# Reading a minibinder's interface with a Bacillus YppE family protein

How can a small helical protein cover exposed aromatic rings while satisfying the charged side chains around them? That is the problem posed by this site on a YppE family protein from Bacillus.

The target sequence, possibly a single domain: MDNNQLYLDTKQLIQYNQKLSEIFTQIKTANEPADFFGVVKPTADEIWQVLDRWKPQVLDWIKIEKPKYFHPNQIESTCENIQAVSVQAFFPDTKEKRFKELIRSNKYIFDTLIELLEKQEKSQ

The starting 67-residue minibinder: SEKELIKELVKLIYEVLKEEGIPESEYDSYISEAIKLVKEKGKLTPSNLQIRLAWVKAFIRSEKAKQ

Predicted complex (target, then binder):
């Protein structure tokens, strides 16, 4: 039950991470400030709410399962990275290379967790 | 020490307001709302200070564009 919600939230965060990359492309083309209360805040609030639910679930899962090469400080960094890109995506002057590096780093962590959860499901 | 981090953030917000060309008569209004938005997102820490500043920049630029 806890792992099912963790799986669903991780899938949702993968989708948000990709959406932020798509938003950044649009923002960079438009080169205009986004509407903070109409767009930026609702988007970030939605993502941060899922992240707040996800973080304790994945940290508890790591404590119990003790997966090899998947550690709590990677989760802490990923949470900070998602919070950062959820704001940075709306700035046309965000450095594209660094933004994309964070998006890729986030995806790696989420994909790794999905693979570990799917392996657990097959072993049962 | 959150009080000290908020003082540091306020100094950084003044710099952003100046860079964006906001009239000084409007600074107090922008800072008041910015601090409210920052506190809404939870405790300010050294590790999230820059994220919260970016959050405030997005607010300021959006409100400036409406003028």
């Amino acid at each position: 039950m806890d792992n099912n919600q963790l799986y669903l939230d991780t899938k949702q965060l993968i989708q948000y991470n990709q959406k932020l990359s798509e938003i950044f492309t649009q923002i960079k083309t438009a080169n205009e400030p986004a509407d903070f209360f109409g767009v930026v805040k609702p988007t970030a609030d939605e993502i941060w709410q899922v992240l707040d639910r996800w973080k304790p679930q994945v940290l508890d899962w790591i404590k119990i399962e003790k997966p090899k090469y998947f550690h709590p400080n990677q989760i802490e960094s990923t949470c900070e990275n998602i919070q950062a890109v959820s704001v940075q995506a709306f700035f046309p002057d965000t450095k594209e290379k660094r933004f994309k590096e964070l998006i890729r780093s986030n995806k790696y962590i989420f994909d790794t967790l999905i693979e570990l959860l799917e392996k657990q499901e097959k072993s049962q | 020490s959150e009080k000290e981090l908020i003082k540091e953030l306020v100094k950084l917000i003044y710099e952003v307001l100046k860079e964006e060309g906001i009239p000084e008569s409007e600074y107090d209004s922008y800072i008041s709302e910015a601090i409210k938005l920052v506190k809404e997102k939870g405790k300010l820490t050294p590790s999230n200070l820059q994220i919260r500043l970016a959050w405030v920049k997005a607010f300021i630029r959006s409100e400036k564009a409406k003028q």

The target presents Phe36, Phe37 and Phe91 on loops, bordered by Asp35 and by Lys41, Asp45 and Trp48 on a helix. The binder faces them with its second and third helices.

All structures and changes in binding here are computed, not measured. Each mutant is built from, and compared with, the best design so far, called the incumbent.

## Mutant 1

What follows from E33L and L37I in helix 2, with E63K in helix 3?

The modelled interface deteriorates sharply. Binder Leu37 lies against target Phe36, Phe37 and Lys41, whereas isoleucine, branching nearer the backbone, misses the lysine. Binder positions 33 and 63 also lose their faint touch on target Phe37.

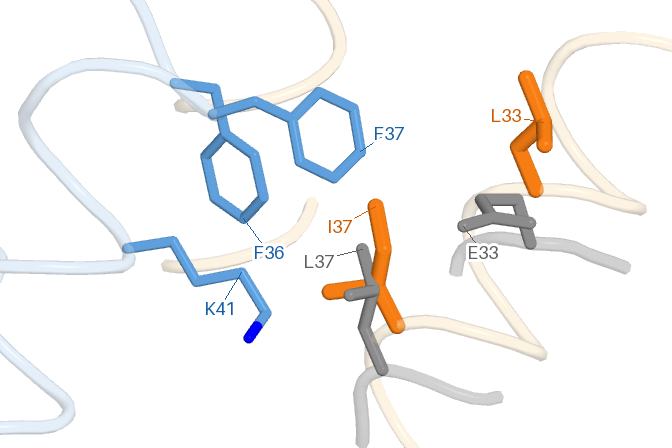
L37I and E33L near target Phe36, Phe37 and Lys41, with old side chains gray, new ones orange and target residues blue. Here and below, any dashes link polar atoms that lie close in one sampled model; the description keeps to bonds found in a majority of the models.

## Mutant 2

How does the binder fare with E40Q, A58E and R61F?

It is predicted to bind much worse, and no reliable pose emerges. Binder Glu40 and Arg61 had formed salt bridges to target Lys41 and Asp93, which neutral replacements cannot do. Position 58 gains a charge where alanine met target Phe36 and Phe91.

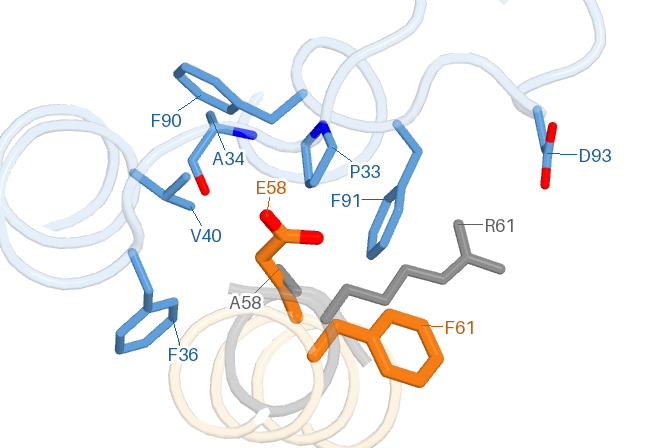
A58E and R61F with target Phe36, Phe91 and Asp93.

## Mutant 3

What do L37F and A65G do?

Predicted binding falls steeply. The new ring meets target Phe36, Phe37 and Lys41 just as leucine did, so contacts explain little. Glycine gives up a slight touch on target Pro33 and may loosen helix 3.

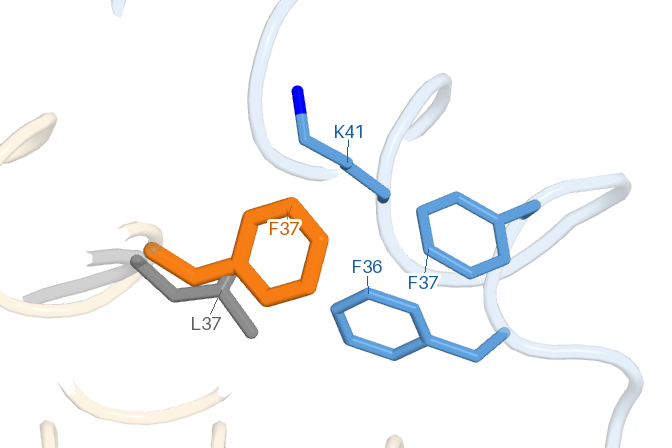
L37F beside target Phe36, Phe37 and Lys41.

## Mutant 4

What comes of E40D in helix 2 and A54V in helix 3?

The modelled interface deteriorates greatly. Aspartate keeps the charge but loses the salt bridge to target Lys41, probably for lack of reach. Valine settles against target Val87, while binder Lys57 leaves target Phe91.

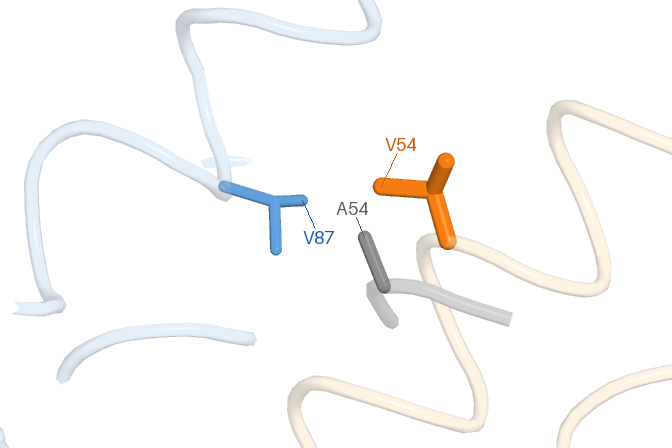
A54V next to target Val87.

## Mutant 5

What if two glutamates become leucines, through E40L and E63L?

This mutant is predicted to bind far worse, with no dependable placement. Binder Glu63 only grazed target Phe37, so the likelier cost is Glu40's salt bridge to target Lys41.

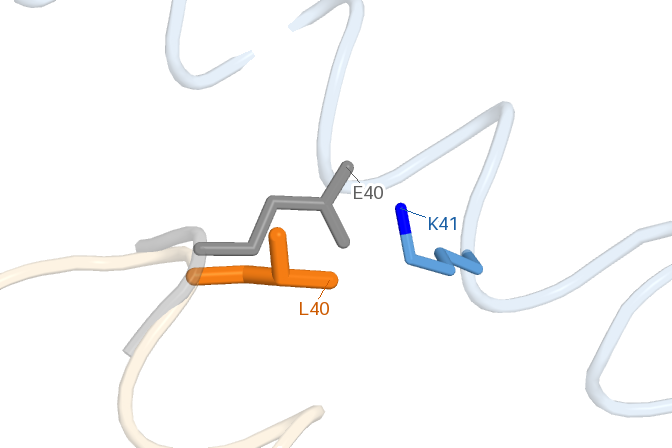
E40L beside target Lys41.

## Mutant 6

How do E33D, L37N and A58H affect the complex?

Predicted binding drops heavily, and the pose becomes uncertain. Binder Leu37 and Ala58 both offered nonpolar surface to target Phe36, which polar asparagine and histidine probably suit less well.

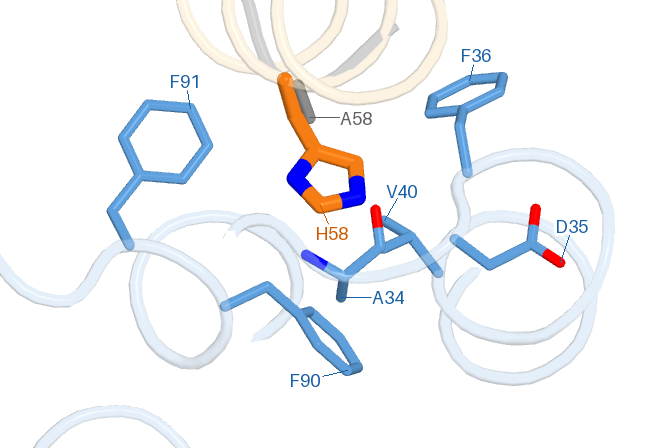
A58H laid onto the earlier design's pose, near target Phe36, Val40, Phe90 and Phe91.

## Mutant 7

What happens in helix 3 with K57Y and S62E?

The prediction is much worse, without a trustworthy pose. Binder Lys57 lay along target Phe91, and Ser62 hydrogen-bonded to the backbone of target Ala34 and Phe36. Glutamate cannot donate such bonds and may be repelled by target Asp35.

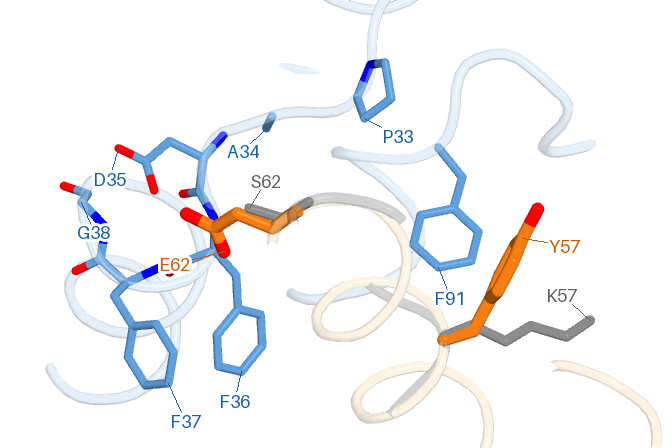
K57Y and S62E laid onto the earlier design's pose, near target Asp35, Phe36 and Phe91.

## Mutant 8

Where do I51V, F59L and E63R leave the design?

Far behind in predicted binding, with its position unresolved. Binder Ile51 touched target Gln83 and Ala84, and Phe59 met target Phe36 and Phe37. Shrinking both plausibly leaves too little nonpolar surface.

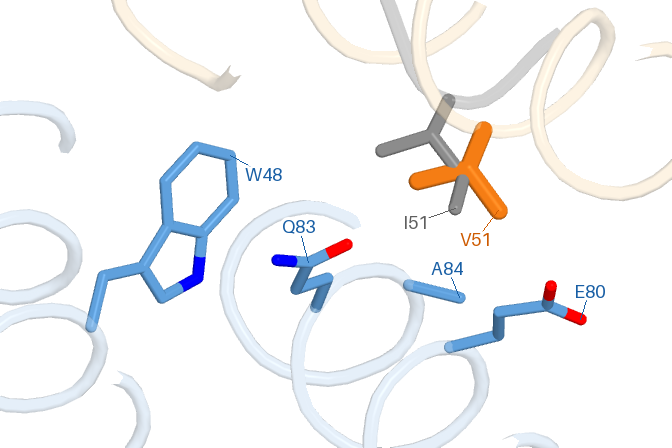
I51V with target Trp48, Gln83 and Ala84.

## Mutant 9

What is the effect of L37K, I51L and R61Q?

The modelled interface deteriorates severely, leaving no credible pose. Lysine would bring positive charge near target Lys41, leucine reshapes the contact with target Ala84, and glutamine cannot form a salt bridge with target Asp93. Any could contribute.

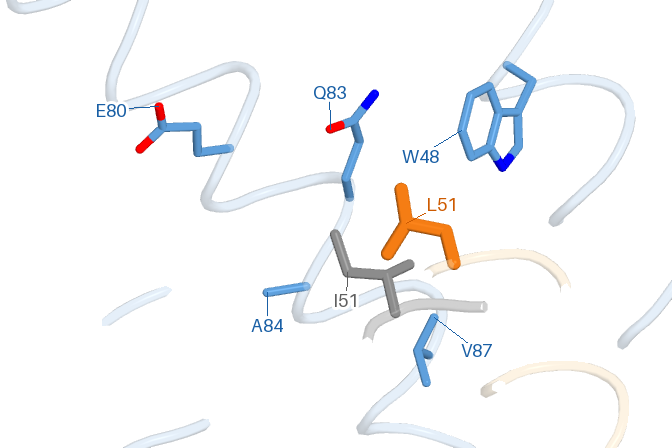
I51L near target Gln83, Ala84 and Val87.

## Mutant 10

How does L37F fare alongside K43S and A58G?

Much worse binding is predicted, and the binder finds no convincing position. Its loop residue Lys43 had no lasting contact, but glycine removes the methyl group facing target Phe36 and Phe91. As in mutant 3, a new glycine obscures what L37F itself does.

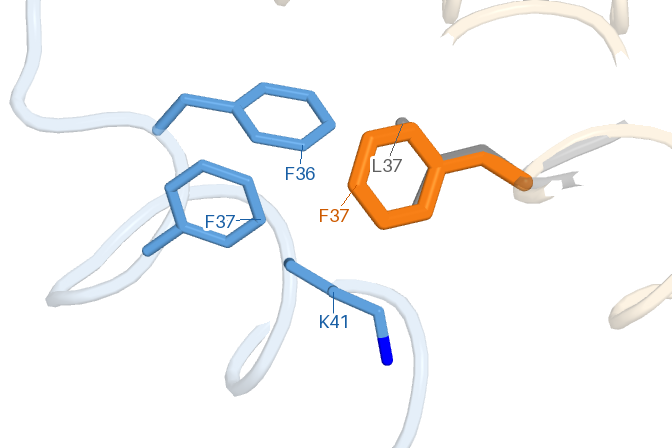
L37F with target Phe36, Phe37 and Lys41.

## Mutant 11

What results from K11P in helix 1 and W55Y in helix 3?

The modelled interface improves greatly, and this mutant becomes the incumbent, carrying both mutations forward. Tryptophan touched target Phe36, Lys41, Ala44 and Val87. Tyrosine keeps Phe36, reaches target Trp48 and hydrogen-bonds to target Asp45, so a slimmer ring with a polar tip may suit this spot. Position 11 has no steady contact before or after, but an indirect effect of proline cannot be excluded.

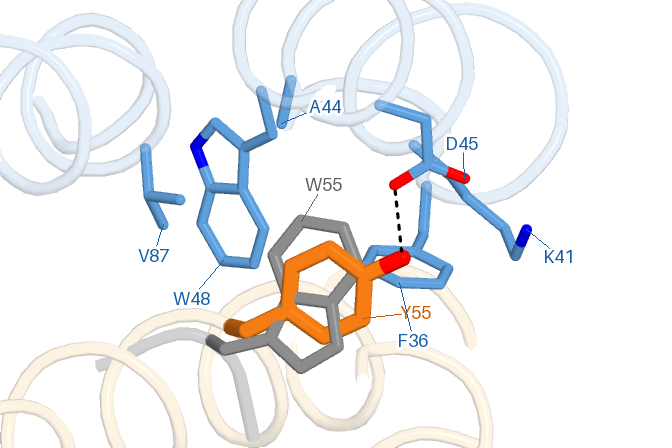
W55Y among target Phe36, Asp45 and Trp48.

## Mutant 12

What do E26Q, Y55H and F59W bring?

A large loss in predicted binding. Histidine still meets target Phe36 and Trp48 but lacks the bond to Asp45. Tryptophan keeps phenylalanine's partners, target Phe36 and Phe37, yet binder Lys66 loses its salt bridge to target Asp35. Position 26 stays off the interface.

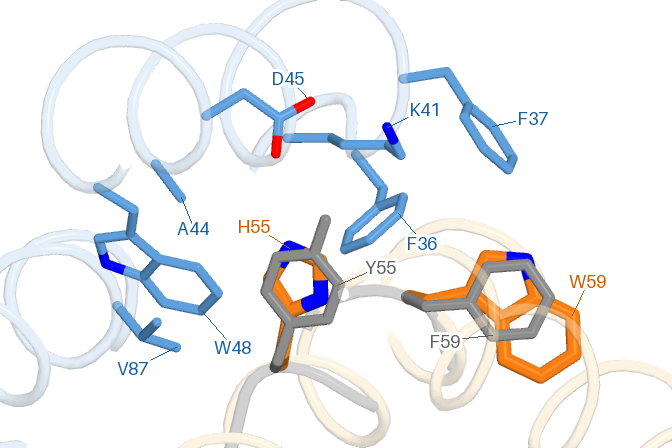
Y55H and F59W with target Phe36, Phe37, Asp45 and Trp48.

## Mutant 13

And if F59W comes with Y55E and R61E?

The binder is predicted to bind far worse and cannot be placed with confidence. Glutamates replace the partners of target Asp45 and Asp93, probably turning attraction into repulsion, and position 55 loses its ring.

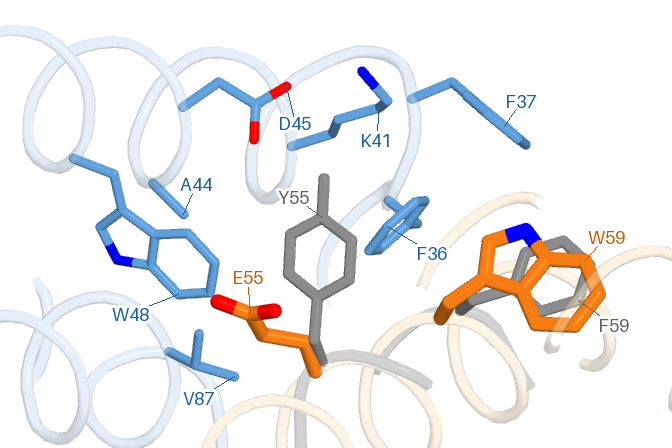
Y55E and F59W laid onto the earlier design's pose, near target Phe36, Phe37 and Asp45.

## Mutant 14

How does helix 3 respond to K57D, S62D and K66L?

The modelled interface deteriorates drastically, and no pose is reliable. The binder gives up the lysines that met target Phe91 and Asp35. Aspartate at 62, like glutamate earlier, would put an acid beside target Asp35.

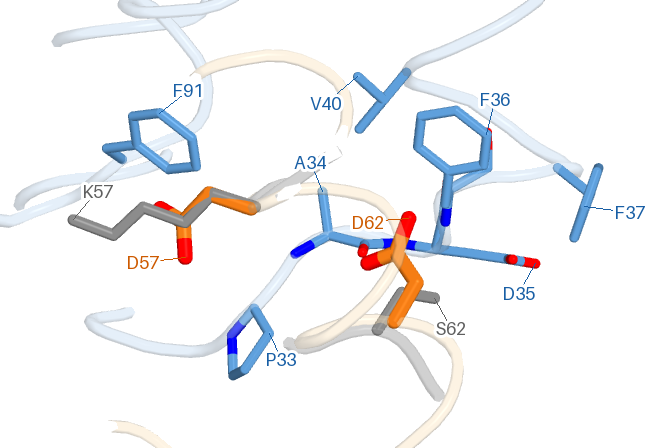
K57D and S62D laid onto the earlier design's pose, near target Asp35, Phe36 and Phe91.

## Mutant 15

What is predicted for I51V, Y55F and R61H?

Much weaker binding. Valine retains isoleucine's partners. Phenylalanine, lacking a hydroxyl, trades target Asp45 and Trp48 for Lys41 and Val87, while histidine loses the salt bridge to target Asp93. Either polar loss could matter.

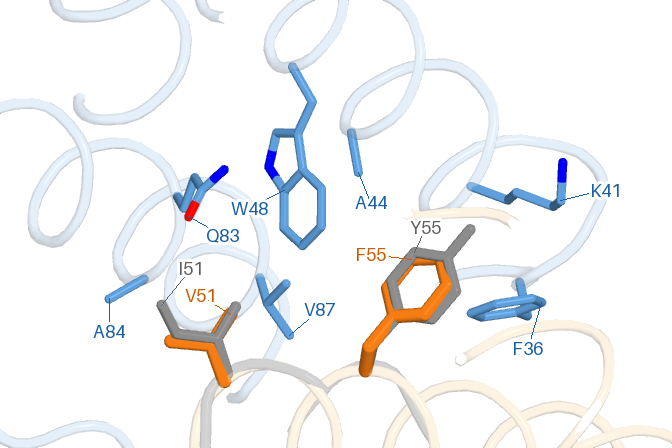
Y55F and I51V with target Phe36, Lys41, Trp48 and Val87.

## Mutant 16

What follows from N48L, A58L and F59Y, all in helix 3?

The modelled interface improves, and all three pass into the new incumbent. Alanine at 58 touched target Phe36 and Phe91; leucine also reaches Val40 and Phe90, apparently filling a hydrophobic hollow. Binder Tyr59 keeps the contacts with target Phe36 and Phe37, and Leu48 just brushes target Gln83. No mutation is tested alone, so credit stays shared.

Binder Ser47 gains a hydrogen bond to target Glu80. Tyr55 shifts toward target Val87 and loses its bond to Asp45, which therefore seems dispensable.

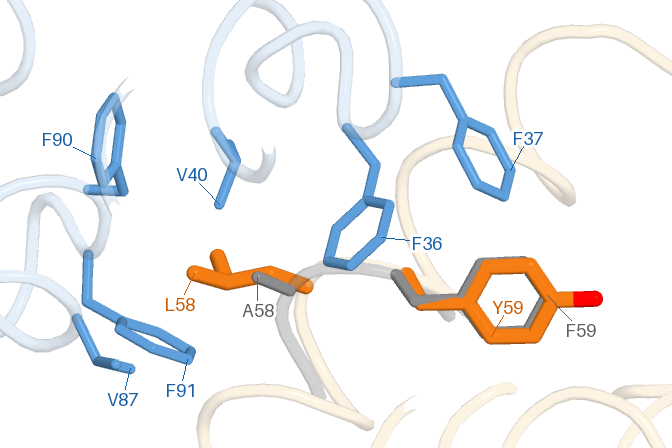
A58L and F59Y among target Phe36, Phe37, Val40, Phe90 and Phe91.

## Mutant 17

How do L48V, A54L and Y59N compare?

They are predicted to bind much worse. Asparagine keeps target Phe36 but loses Phe37, suggesting that position 59 needs a ring to span both. Positions 48 and 54 gain no partners, and binder Ser47 loses target Glu80.

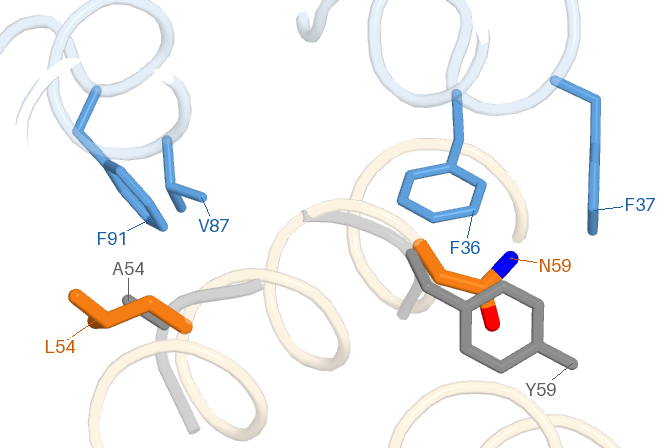
Y59N and A54L with target Phe36, Phe37 and Phe91.

## Mutant 18

What happens when three lysines change, through K7E, K36A and K43P?

Predicted binding is essentially unchanged, and the incumbent stays. None of these positions holds a steady contact before or after. Binder Leu37 slips off target Phe37 and Glu40 nears target Asp45, without evident net cost.

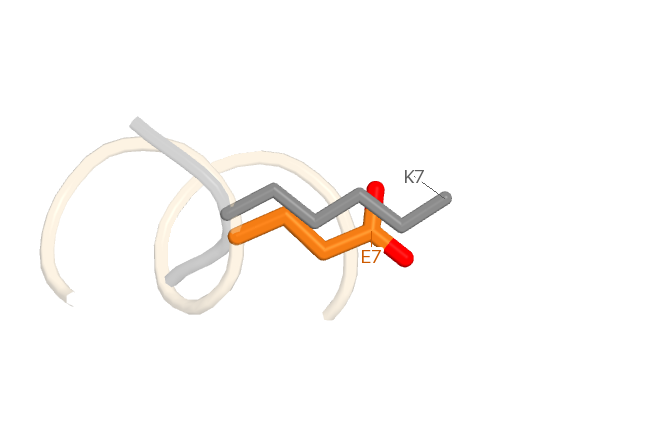
K7E, with no target residue close enough to be drawn.

## Mutant 19

What do Y30F in helix 2 and R52A in helix 3 do?

The modelled interface holds about level, so neither is kept. Position 30 is off the interface, and binder Arg52 only skimmed target Gln83. Binder Leu44 picks up target Trp48, while Ser47 loses target Glu80.

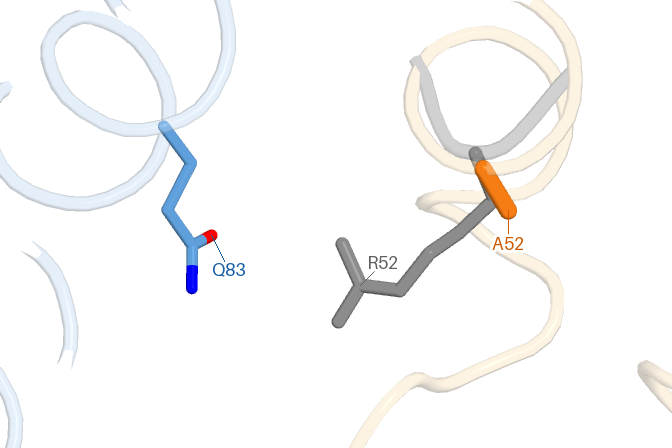
R52A near target Gln83.

## What this target wants from a binder

The best design is mutant 16, carrying K11P, N48L, W55Y, A58L and F59Y. It is predicted to bind far better than the start, with a confidently modelled interface.

Its sequence: SEKELIKELVPLIYEVLKEEGIPESEYDSYISEAIKLVKEKGKLTPSLLQIRLAYVKLYIRSEKAKQ

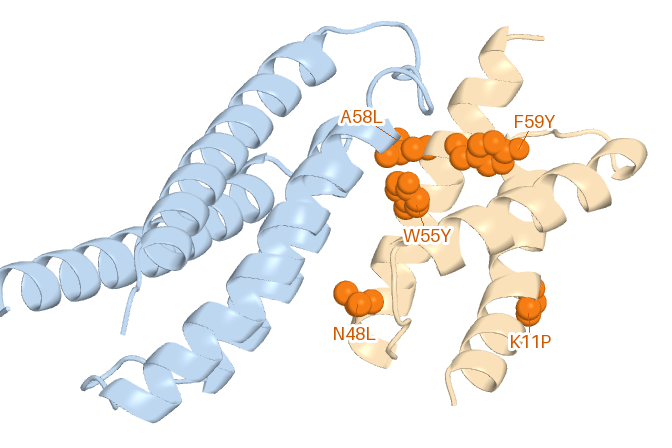
The whole final complex, target pale blue and binder pale orange, with side chains that differ from the start as orange spheres.

The predictions favor surrounding target Phe36 with nonpolar and aromatic side chains: leucines at binder positions 37 and 58, and tyrosines at 55 and 59. Binder Leu37 and Tyr59 also cover target Phe37, Leu58 reaches target Val40, Phe90 and Phe91, and Ile51 meets target Ala84 and Val87.

At the rim, they favor binder Glu40 opposite target Lys41, binder Lys41 opposite target Asp45, and a small hydrogen-bond donor, Ser62, against the target's loop backbone.

They disfavor acids at binder positions 55, 58 and 62, polar replacements for Leu37, shortening or neutralizing Glu40, and removing the ring at 59. Because every mutant combines mutations, these preferences remain inferences.